# A nanobody against a MarR family regulator

The target is a MarR family transcriptional regulator from Alphaproteobacteria, possibly one domain of it: MTELDRDMKTLRTWLALLRASNTIKKDIDSKLRTQFGISISRFDILSALQRGNRNGLRAGELSRQLFVSEGNTTQVIGKLIQEGLVLKRNDANDARVVIYSLSDEGEALFRKMAAEHRKWIGETFKELSEADLTALQDLLSQLPPFASNKEKDVA

The starting binder is a nanobody: QVQLQESGGGLVQPGGSLRLSCIASGRTSDILSMGWFRQVPGKERTFVSGILVRINTDYYVNSVKGRFTISRDRAKNTVYLQMNSLKPEDTAVYYCAAKVAGAPSKYWGQGTQVTVSS

Here is the predicted structure of the unmutated complex.
Amino acid sequence: MTELDRDMKTLRTWLALLRASNTIKKDIDSKLRTQFGISISRFDILSALQRGNRNGLRAGELSRQLFVSEGNTTQVIGKLIQEGLVLKRNDANDARVVIYSLSDEGEALFRKMAAEHRKWIGETFKELSEADLTALQDLLSQLPPFASNKEKDVA
Amino acid sequence: QVQLQESGGGLVQPGGSLRLSCIASGRTSDILSMGWFRQVPGKERTFVSGILVRINTDYYVNSVKGRFTISRDRAKNTVYLQMNSLKPEDTAVYYCAAKVAGAPSKYWGQGTQVTVSS
């Protein structure tokens, strides 16, 4: 196998990964919008706030925990507040610090969205065996690591 | 574009039951969810229960799970809230709400008073 042959295989592998990721994201976004009226960017924020805890997250903490959202996080948070799914408050110990958390509606709705999302991911991967999934995870783990959500947000 | 009309509120003893109704009219084909919120004087309006119309599934705030049941009559564009085992803490004005595709905020009804008093 020549050096050029390996270069072409590497590029094709990257494009296949990129295409698969984008296709899955588009499918999930479409289903979220159709069933819940919520974009994948809004879902990612709700998911991060659910993981954070009852005390909520500061904007920087929230940004570091996002998986699929890019860019305009402040605008998306604003829309979630307007829709009544996210609450904004000042920190009890420092009134200058803004904390975001799920409302009761946001938490209850997110639980339903998460349940449906798990089903959709299950369907997406249904043709892969347990062994296939393990092998795929192992191969992906050999790529450069993402040490934190902060590095993921920058990449 | 969507109008909501509640009914069924009233006075009931603790442990009693009430059924609220909400009839939707107007451009109802674009409704994604319908639900109930409640408000105590001097406090914010809070979520109680909702139903997602396209997948016909219900969801609740934890404090009412097992006591309240939301249901929908699709033919009549009506949502019901069956409230059982009522407590004084459930006393509030109950508002019907609808989330419509493309709208930035919910549509609201006028509210109906529920009073749970011994």

The site is mostly helical. The target's Phe36, Ala108 and Leu109 offer a nonpolar surface, with Gln35 and Lys112 nearby, and the nanobody meets this region mainly with CDR2. CDR3 faces the target's acidic Glu83 and Glu105.

All structures and binding outcomes here come from computation, and none has been measured. Residues are numbered sequentially along each chain, without an antibody numbering scheme. Substitutions are always in the binder, and each mutant is built on the running best and compared with it.

## The CDR2 and CDR3 contacts

The first mutant combines R54G and Y59E. Arg54 hydrogen-bonds to the backbone of target Thr34, and Tyr59 rests against target Ala108, Leu109 and Lys112. Once these substitutions are introduced, the nanobody is predicted to be a far weaker binder. No reliable pose emerges. Losing the hydrogen bond could be responsible, as could placing a carboxylate on a nonpolar surface.

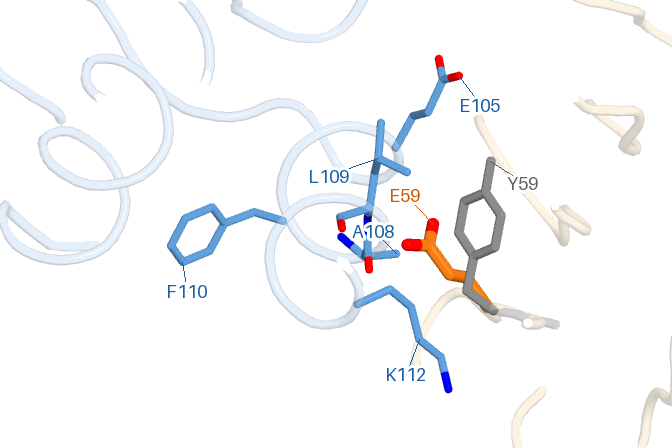
Y59E on the earlier pose near target Ala108, Leu109 and Lys112, with the old side chain gray, the new one orange and target residues blue. These views use one predicted model apiece and draw its polar contacts as dashes; the text counts only contacts that most of the models share.

Next come T57V and K106R. Thr57 only grazes target Lys112, while Lys106 hydrogen-bonds to the backbone of target Glu83 and forms a salt bridge with target Glu105. Adding this pair should make binding much weaker. The complex cannot be modelled with confidence. Arginine keeps the charge, but its broad, flat tip may fit poorly where lysine's compact amine serves two partners.

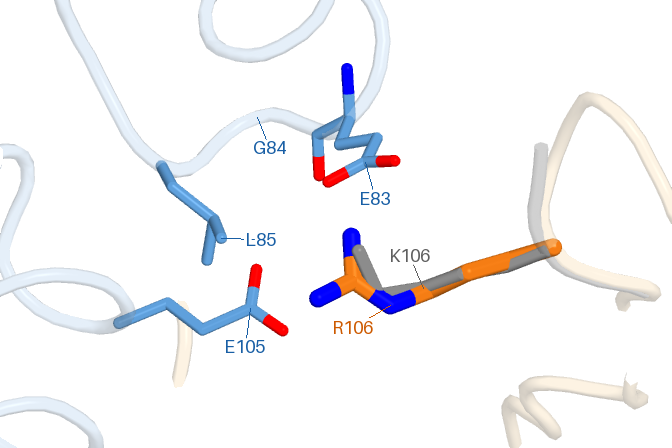
K106R on the earlier pose, beside target Glu83 and Glu105.

D30G changes a CDR1 residue with no steady target contact, and I55T changes one that lies against target Gln35, Phe36 and Glu116. Against the target, this mutant is predicted to perform better than the running best, and it takes over that role.

Thr55 packs against target Gln35 and hydrogen-bonds to its backbone, while Gly30 makes no steady contact. Elsewhere, binder Asp58 gains a salt bridge with target Lys112, and the backbone of binder Tyr60 bonds to target Arg111. Binder Phe37 loses touch with target Glu105, as does Tyr59 with target Lys112. Threonine's hydroxyl offers a bond that isoleucine cannot make, a plausible source of the gain, though D30G may contribute indirectly.

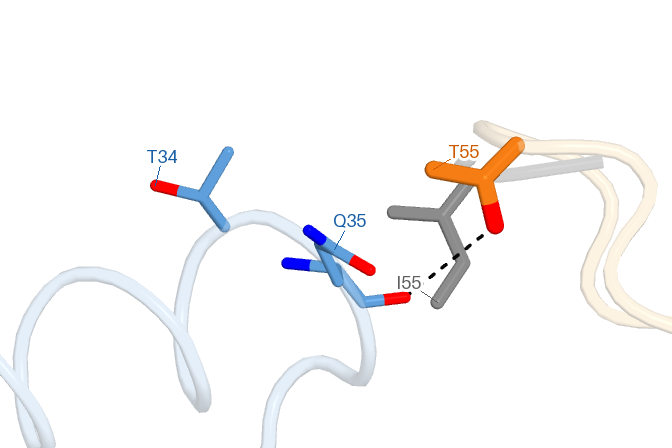
I55T beside target Thr34 and Gln35, with the old binder laid onto the mutant's pose.

Y59V and K99F alter both loops. Tyr59 now covers target Ala108 and Leu109, and Lys99 brushes target Glu83 and Glu105. With the binder altered in this way, its predicted grip is greatly loosened, and no convincing pose remains. Valine may be too short to replace the ring, and phenylalanine removes a positive charge near two acids.

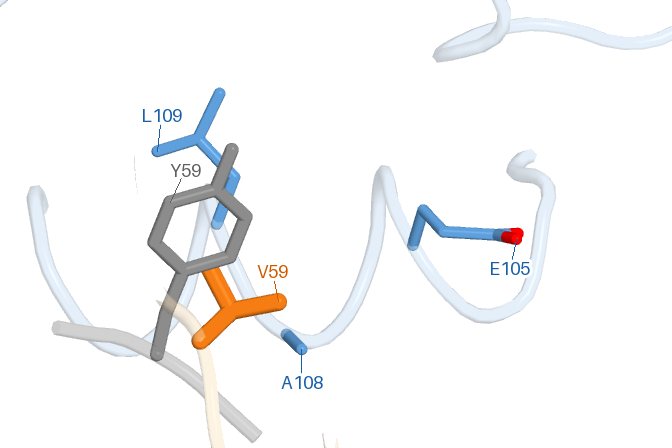
Y59V with target Glu105, Ala108 and Leu109.

T57V returns, this time with S105G. In the running best, Thr57 lies against target Phe36 and Lys112, and binder Ser105 has no steady contact. Under these substitutions, predicted affinity goes up sharply. The mutant becomes the running best, carrying D30G, I55T, T57V and S105G.

Val57 keeps the same partners, Gly105 lightly touches target Gln82, and binder Lys99 now forms a salt bridge with target Glu83. Valine replaces threonine's hydroxyl with a methyl group, which should suit an aromatic neighbor, and glycine may let CDR3 settle more comfortably. Neither can take sole credit. The result does cast suspicion on K106R in the earlier pairing, although the background has changed.

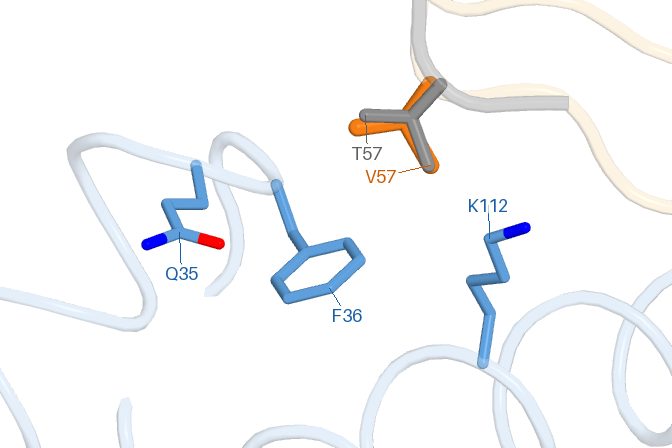
T57V with target Gln35, Phe36 and Lys112.

## CDR3 and the acidic patch

P104I and K106E both fall in CDR3. Pro104 just reaches target Gln82, and Lys106 still links the target's Glu83 backbone and Glu105 side chain. Once both are introduced, the nanobody is expected to bind far more weakly. It finds no dependable pose. Glutamate cannot donate lysine's hydrogen bond and would repel the nearby acids, while losing proline may also reshape the loop.

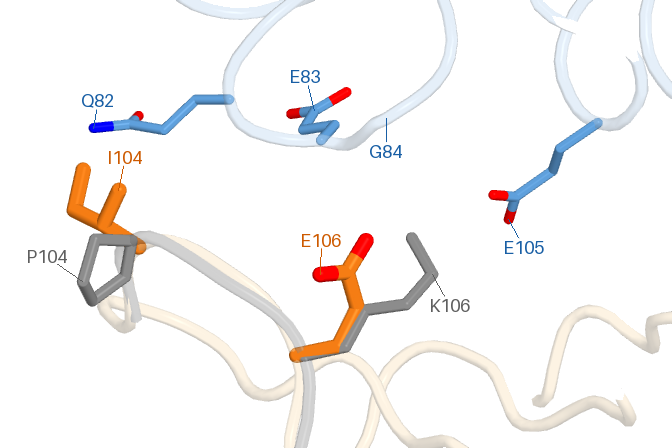
P104I and K106E on the earlier pose, near target Gln82, Glu83 and Glu105.

K99Y with K106E replaces both the lysine paired with target Glu83 and the lysine paired with target Glu105. Adding them should make binding far weaker. Again the placement is uncertain. Two salt bridges are removed and an acid is brought to an acidic patch, so poor charge matching is the likely cause.

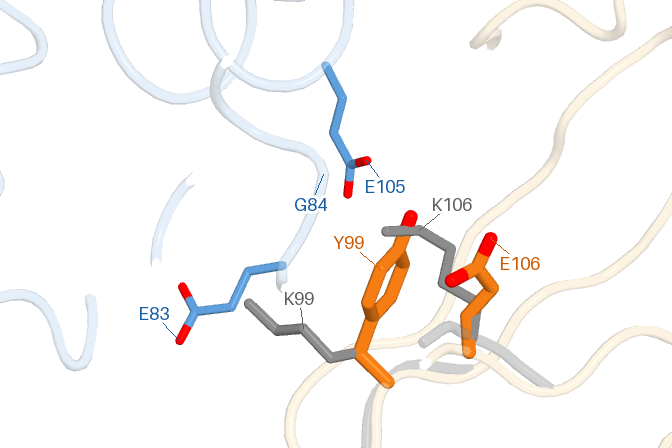
K99Y and K106E on the earlier pose, facing target Glu83 and Glu105.

K99Y with K106N removes the same two salt bridges but adds no negative charge. This mutant is predicted to perform far worse than the running best, and it too lacks a credible pose. Repulsion from an added glutamate therefore seems not to be the whole story. The patch probably needs at least one of these lysines.

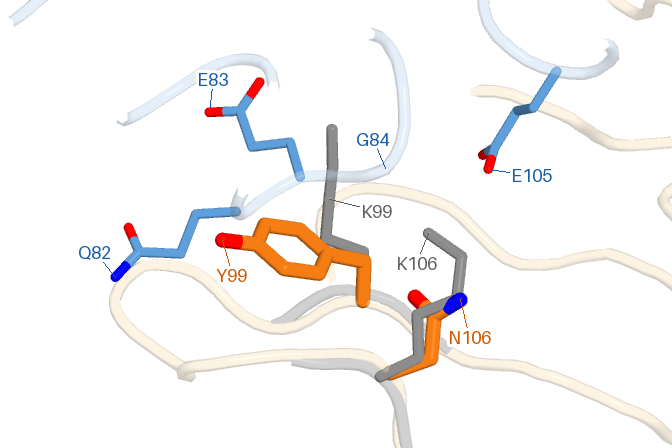
K99Y and K106N on the earlier pose, near target Gln82, Glu83 and Glu105.

L52I and K99R are chemically conservative. Leu52 sits against target Phe36, and Lys99 both packs and pairs with target Glu83. When the binder is altered by this pair, its modelled grip is loosened severely, leaving no trustworthy pose. Charge and hydrophobicity are preserved, which suggests that shape matters: isoleucine branches closer to the backbone than leucine, and arginine is bulkier than lysine.

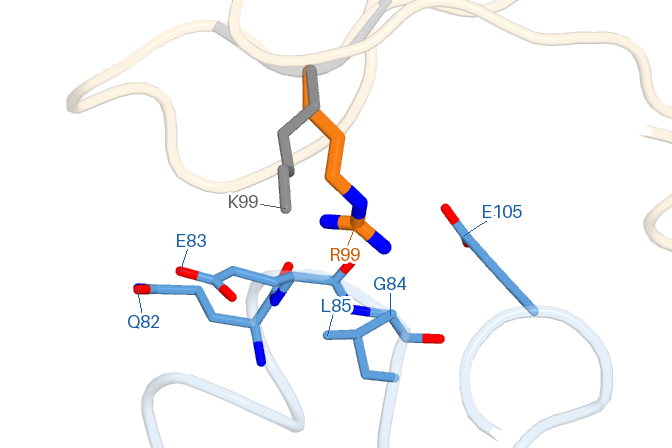
K99R on the earlier pose, beside target Glu83 and Glu105.

## Around the target's Phe36

L52Y replaces the leucine on target Phe36, and P104R replaces the proline at the edge of target Gln82. Under these substitutions, computed affinity goes down steeply. Tyr52 touches both Phe36 and Leu109 of the target, while Arg104 has no steady partner. The contacts do not explain the loss, although crowding by the ring or a change in CDR3 shape might.

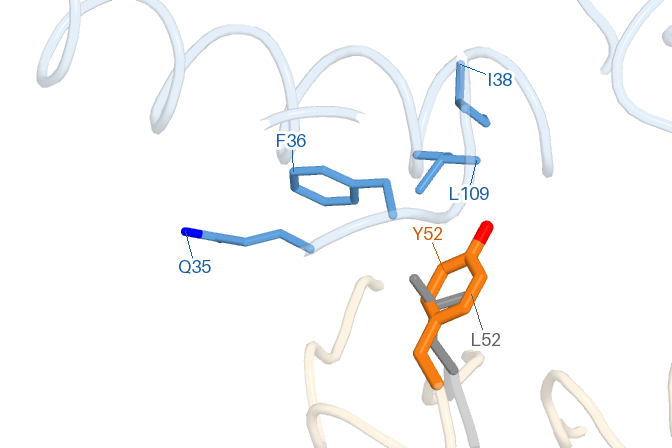
L52Y among target Gln35, Phe36, Ile38 and Leu109.

T55Y and K106Y each exchange a hydrogen-bonding residue for a large ring. Thr55 holds the backbone of target Gln35, and Lys106 joins target Glu83 and Glu105. Once the tyrosines are introduced, the nanobody becomes a much weaker binder in the prediction.

It also adopts a different pose. Tyr55 lies against target Phe36, Ile38, Leu85 and Leu109 and hydrogen-bonds to target Glu83, while Tyr106 scarcely reaches target Glu105. The new contacts apparently cannot make up for the polar anchors that are lost.

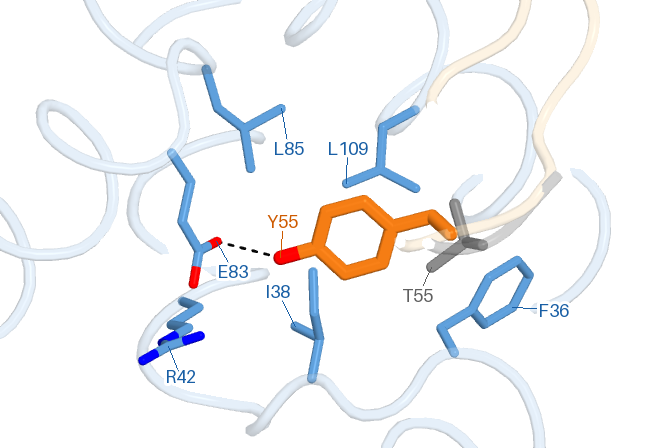
T55Y near target Phe36, Ile38, Glu83, Leu85 and Leu109, with the old binder laid onto the mutant's pose.

L52Q and Y59G change the residues that cover target Phe36 and target Ala108 and Leu109, respectively. Adding them should weaken binding greatly. No well-defined complex results. One side chain turns polar and the other disappears, probably leaving the nonpolar surface poorly covered.

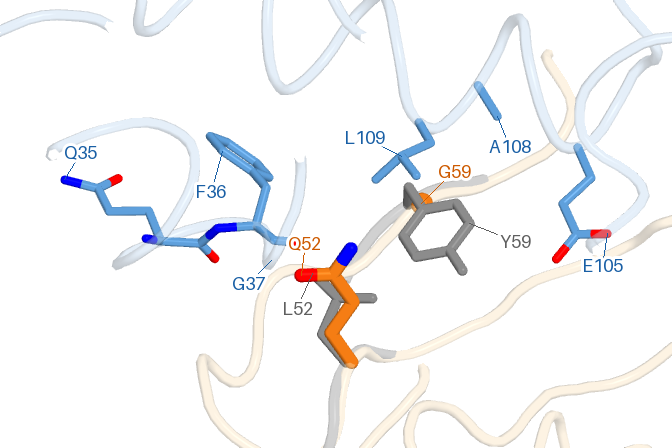
L52Q and Y59G on the earlier pose, near target Phe36, Ala108 and Leu109.

T55Y appears again with P104S, replacing the threonine bonded to target Gln35 and the proline grazing target Gln82. The mutant is expected to perform far worse than the running best. The pose shifts, with Tyr55 bonding to target Glu83 and touching target Leu85 and Leu109, and Ser104 making no steady contact. Both mutants carrying Tyr55 move, even with Lys106 intact here, which suggests that the ring does not fit the threonine's place.

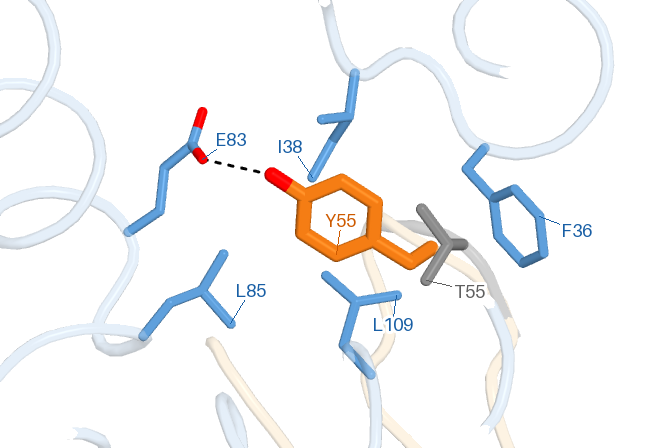
T55Y near target Glu83, Leu85 and Leu109, with the old binder laid onto the mutant's pose.

## Along the helix from the target's Ala108 to Lys112

D58E and Y59R change neighboring residues. Asp58 holds target Lys112 through both a backbone hydrogen bond and a salt bridge, and Tyr59 covers target Ala108 and Leu109. With the binder so altered, its predicted grip is much loosened, and its position becomes uncertain. The longer acid may misalign the salt bridge, while arginine brings a charge to a nonpolar patch near the target's basic Arg111 and Lys112.

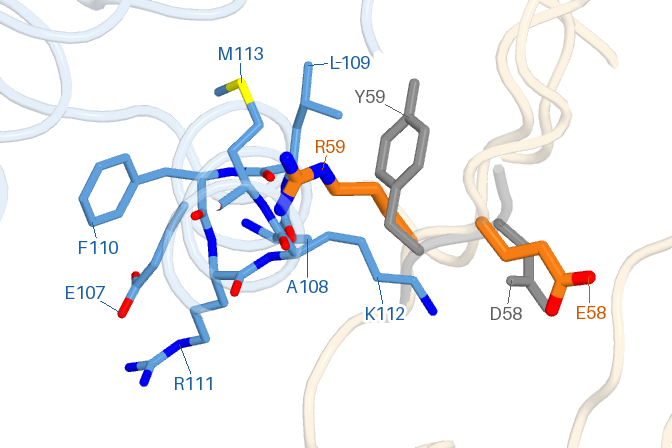
D58E and Y59R on the earlier pose, beside target Ala108, Leu109, Arg111 and Lys112.

V57A and Y59M both introduce nonpolar residues. Val57 contacts target Phe36 and Lys112, next to Tyr59 on target Ala108 and Leu109. Under this pair, predicted affinity falls a long way, with no secure pose. Hydrophobicity alone seems insufficient: alanine may leave a gap, and flexible methionine lacks tyrosine's flat face.

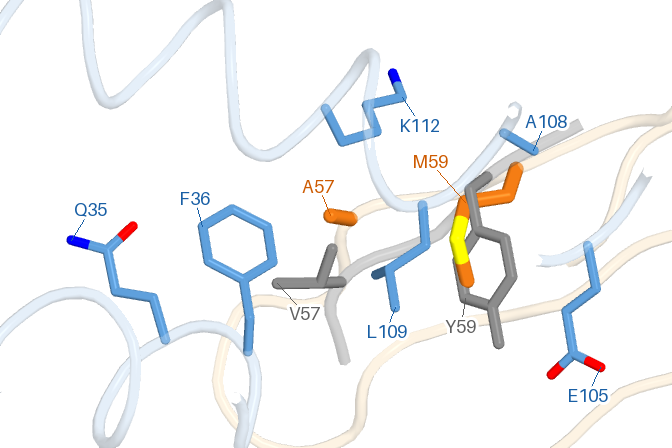
V57A and Y59M with target Phe36, Ala108, Leu109 and Lys112.

D58S removes the acid paired with target Lys112, and P104G removes the proline beside target Gln82. Once they are introduced, the nanobody is predicted to be a far weaker binder. The model gives no firm placement. Serine could keep the backbone bond but cannot form the salt bridge, and glycine may leave CDR3 too flexible.

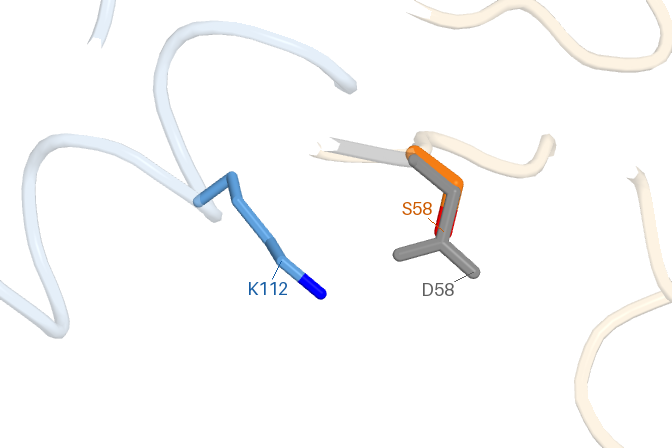
D58S on the earlier pose, beside target Lys112.

L52Q and Y59R replace the leucine on target Phe36 and the tyrosine on target Ala108 and Leu109. Adding them should make binding much weaker. No reliable pose is found. Both new side chains are strongly polar, and burying them against this surface would probably cost hydration without supplying good partners.

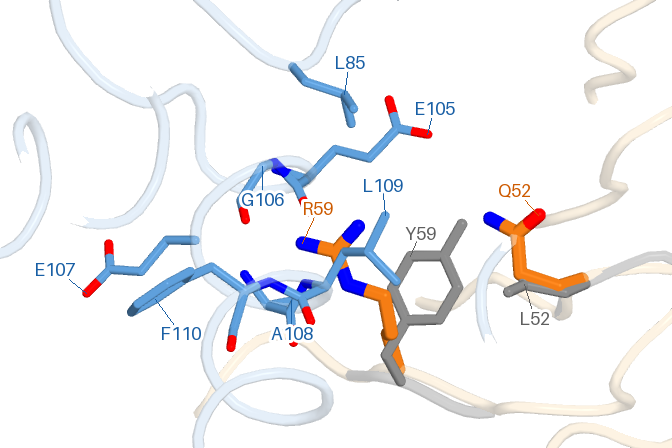
L52Q and Y59R on the earlier pose, near target Glu105, Ala108 and Leu109.

## The whole interface

The best design overall carries D30G, I55T, T57V and S105G. It has a confidently modelled interface and is predicted to bind far better than the starting nanobody.

Its sequence is: QVQLQESGGGLVQPGGSLRLSCIASGRTSGILSMGWFRQVPGKERTFVSGILVRTNVDYYVNSVKGRFTISRDRAKNTVYLQMNSLKPEDTAVYYCAAKVAGAPGKYWGQGTQVTVSS

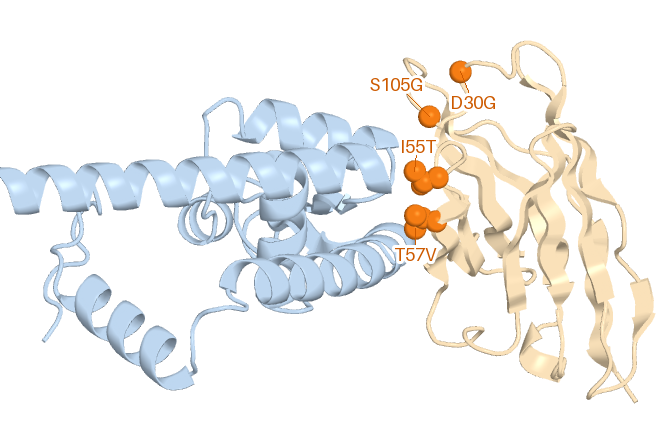
The final complex, with the target pale blue, the binder pale orange and the side chains that differ from the start as orange spheres.

Every mutant contains two substitutions, so preferences at single positions remain inferences. Around the target's Phe36, Ala108 and Leu109, the predictions favor closely fitted nonpolar surfaces from binder Leu52, Val57 and Tyr59. Framework Phe47 adds packing against target Asp104, Glu105 and Ala108. At binder position 55, they favor a small hydrogen-bonding side chain, threonine, that reaches the backbone of target Gln35.

Around this core, the predictions favor matched charges: binder Asp58 for target Lys112, binder Lys99 for target Glu83, and binder Lys106 for target Glu105 and the Glu83 backbone. The favored CDR3 also has Pro104 and Gly105, perhaps for loop shape, since both barely reach the target.

The changes to avoid, by these predictions, are a bulky ring at binder position 55, polar or undersized residues over the nonpolar patch, and loss or reversal of the paired charges. Even swaps that keep a charge, such as lysine to arginine or aspartate to glutamate, appear only in mutants predicted to bind far more weakly.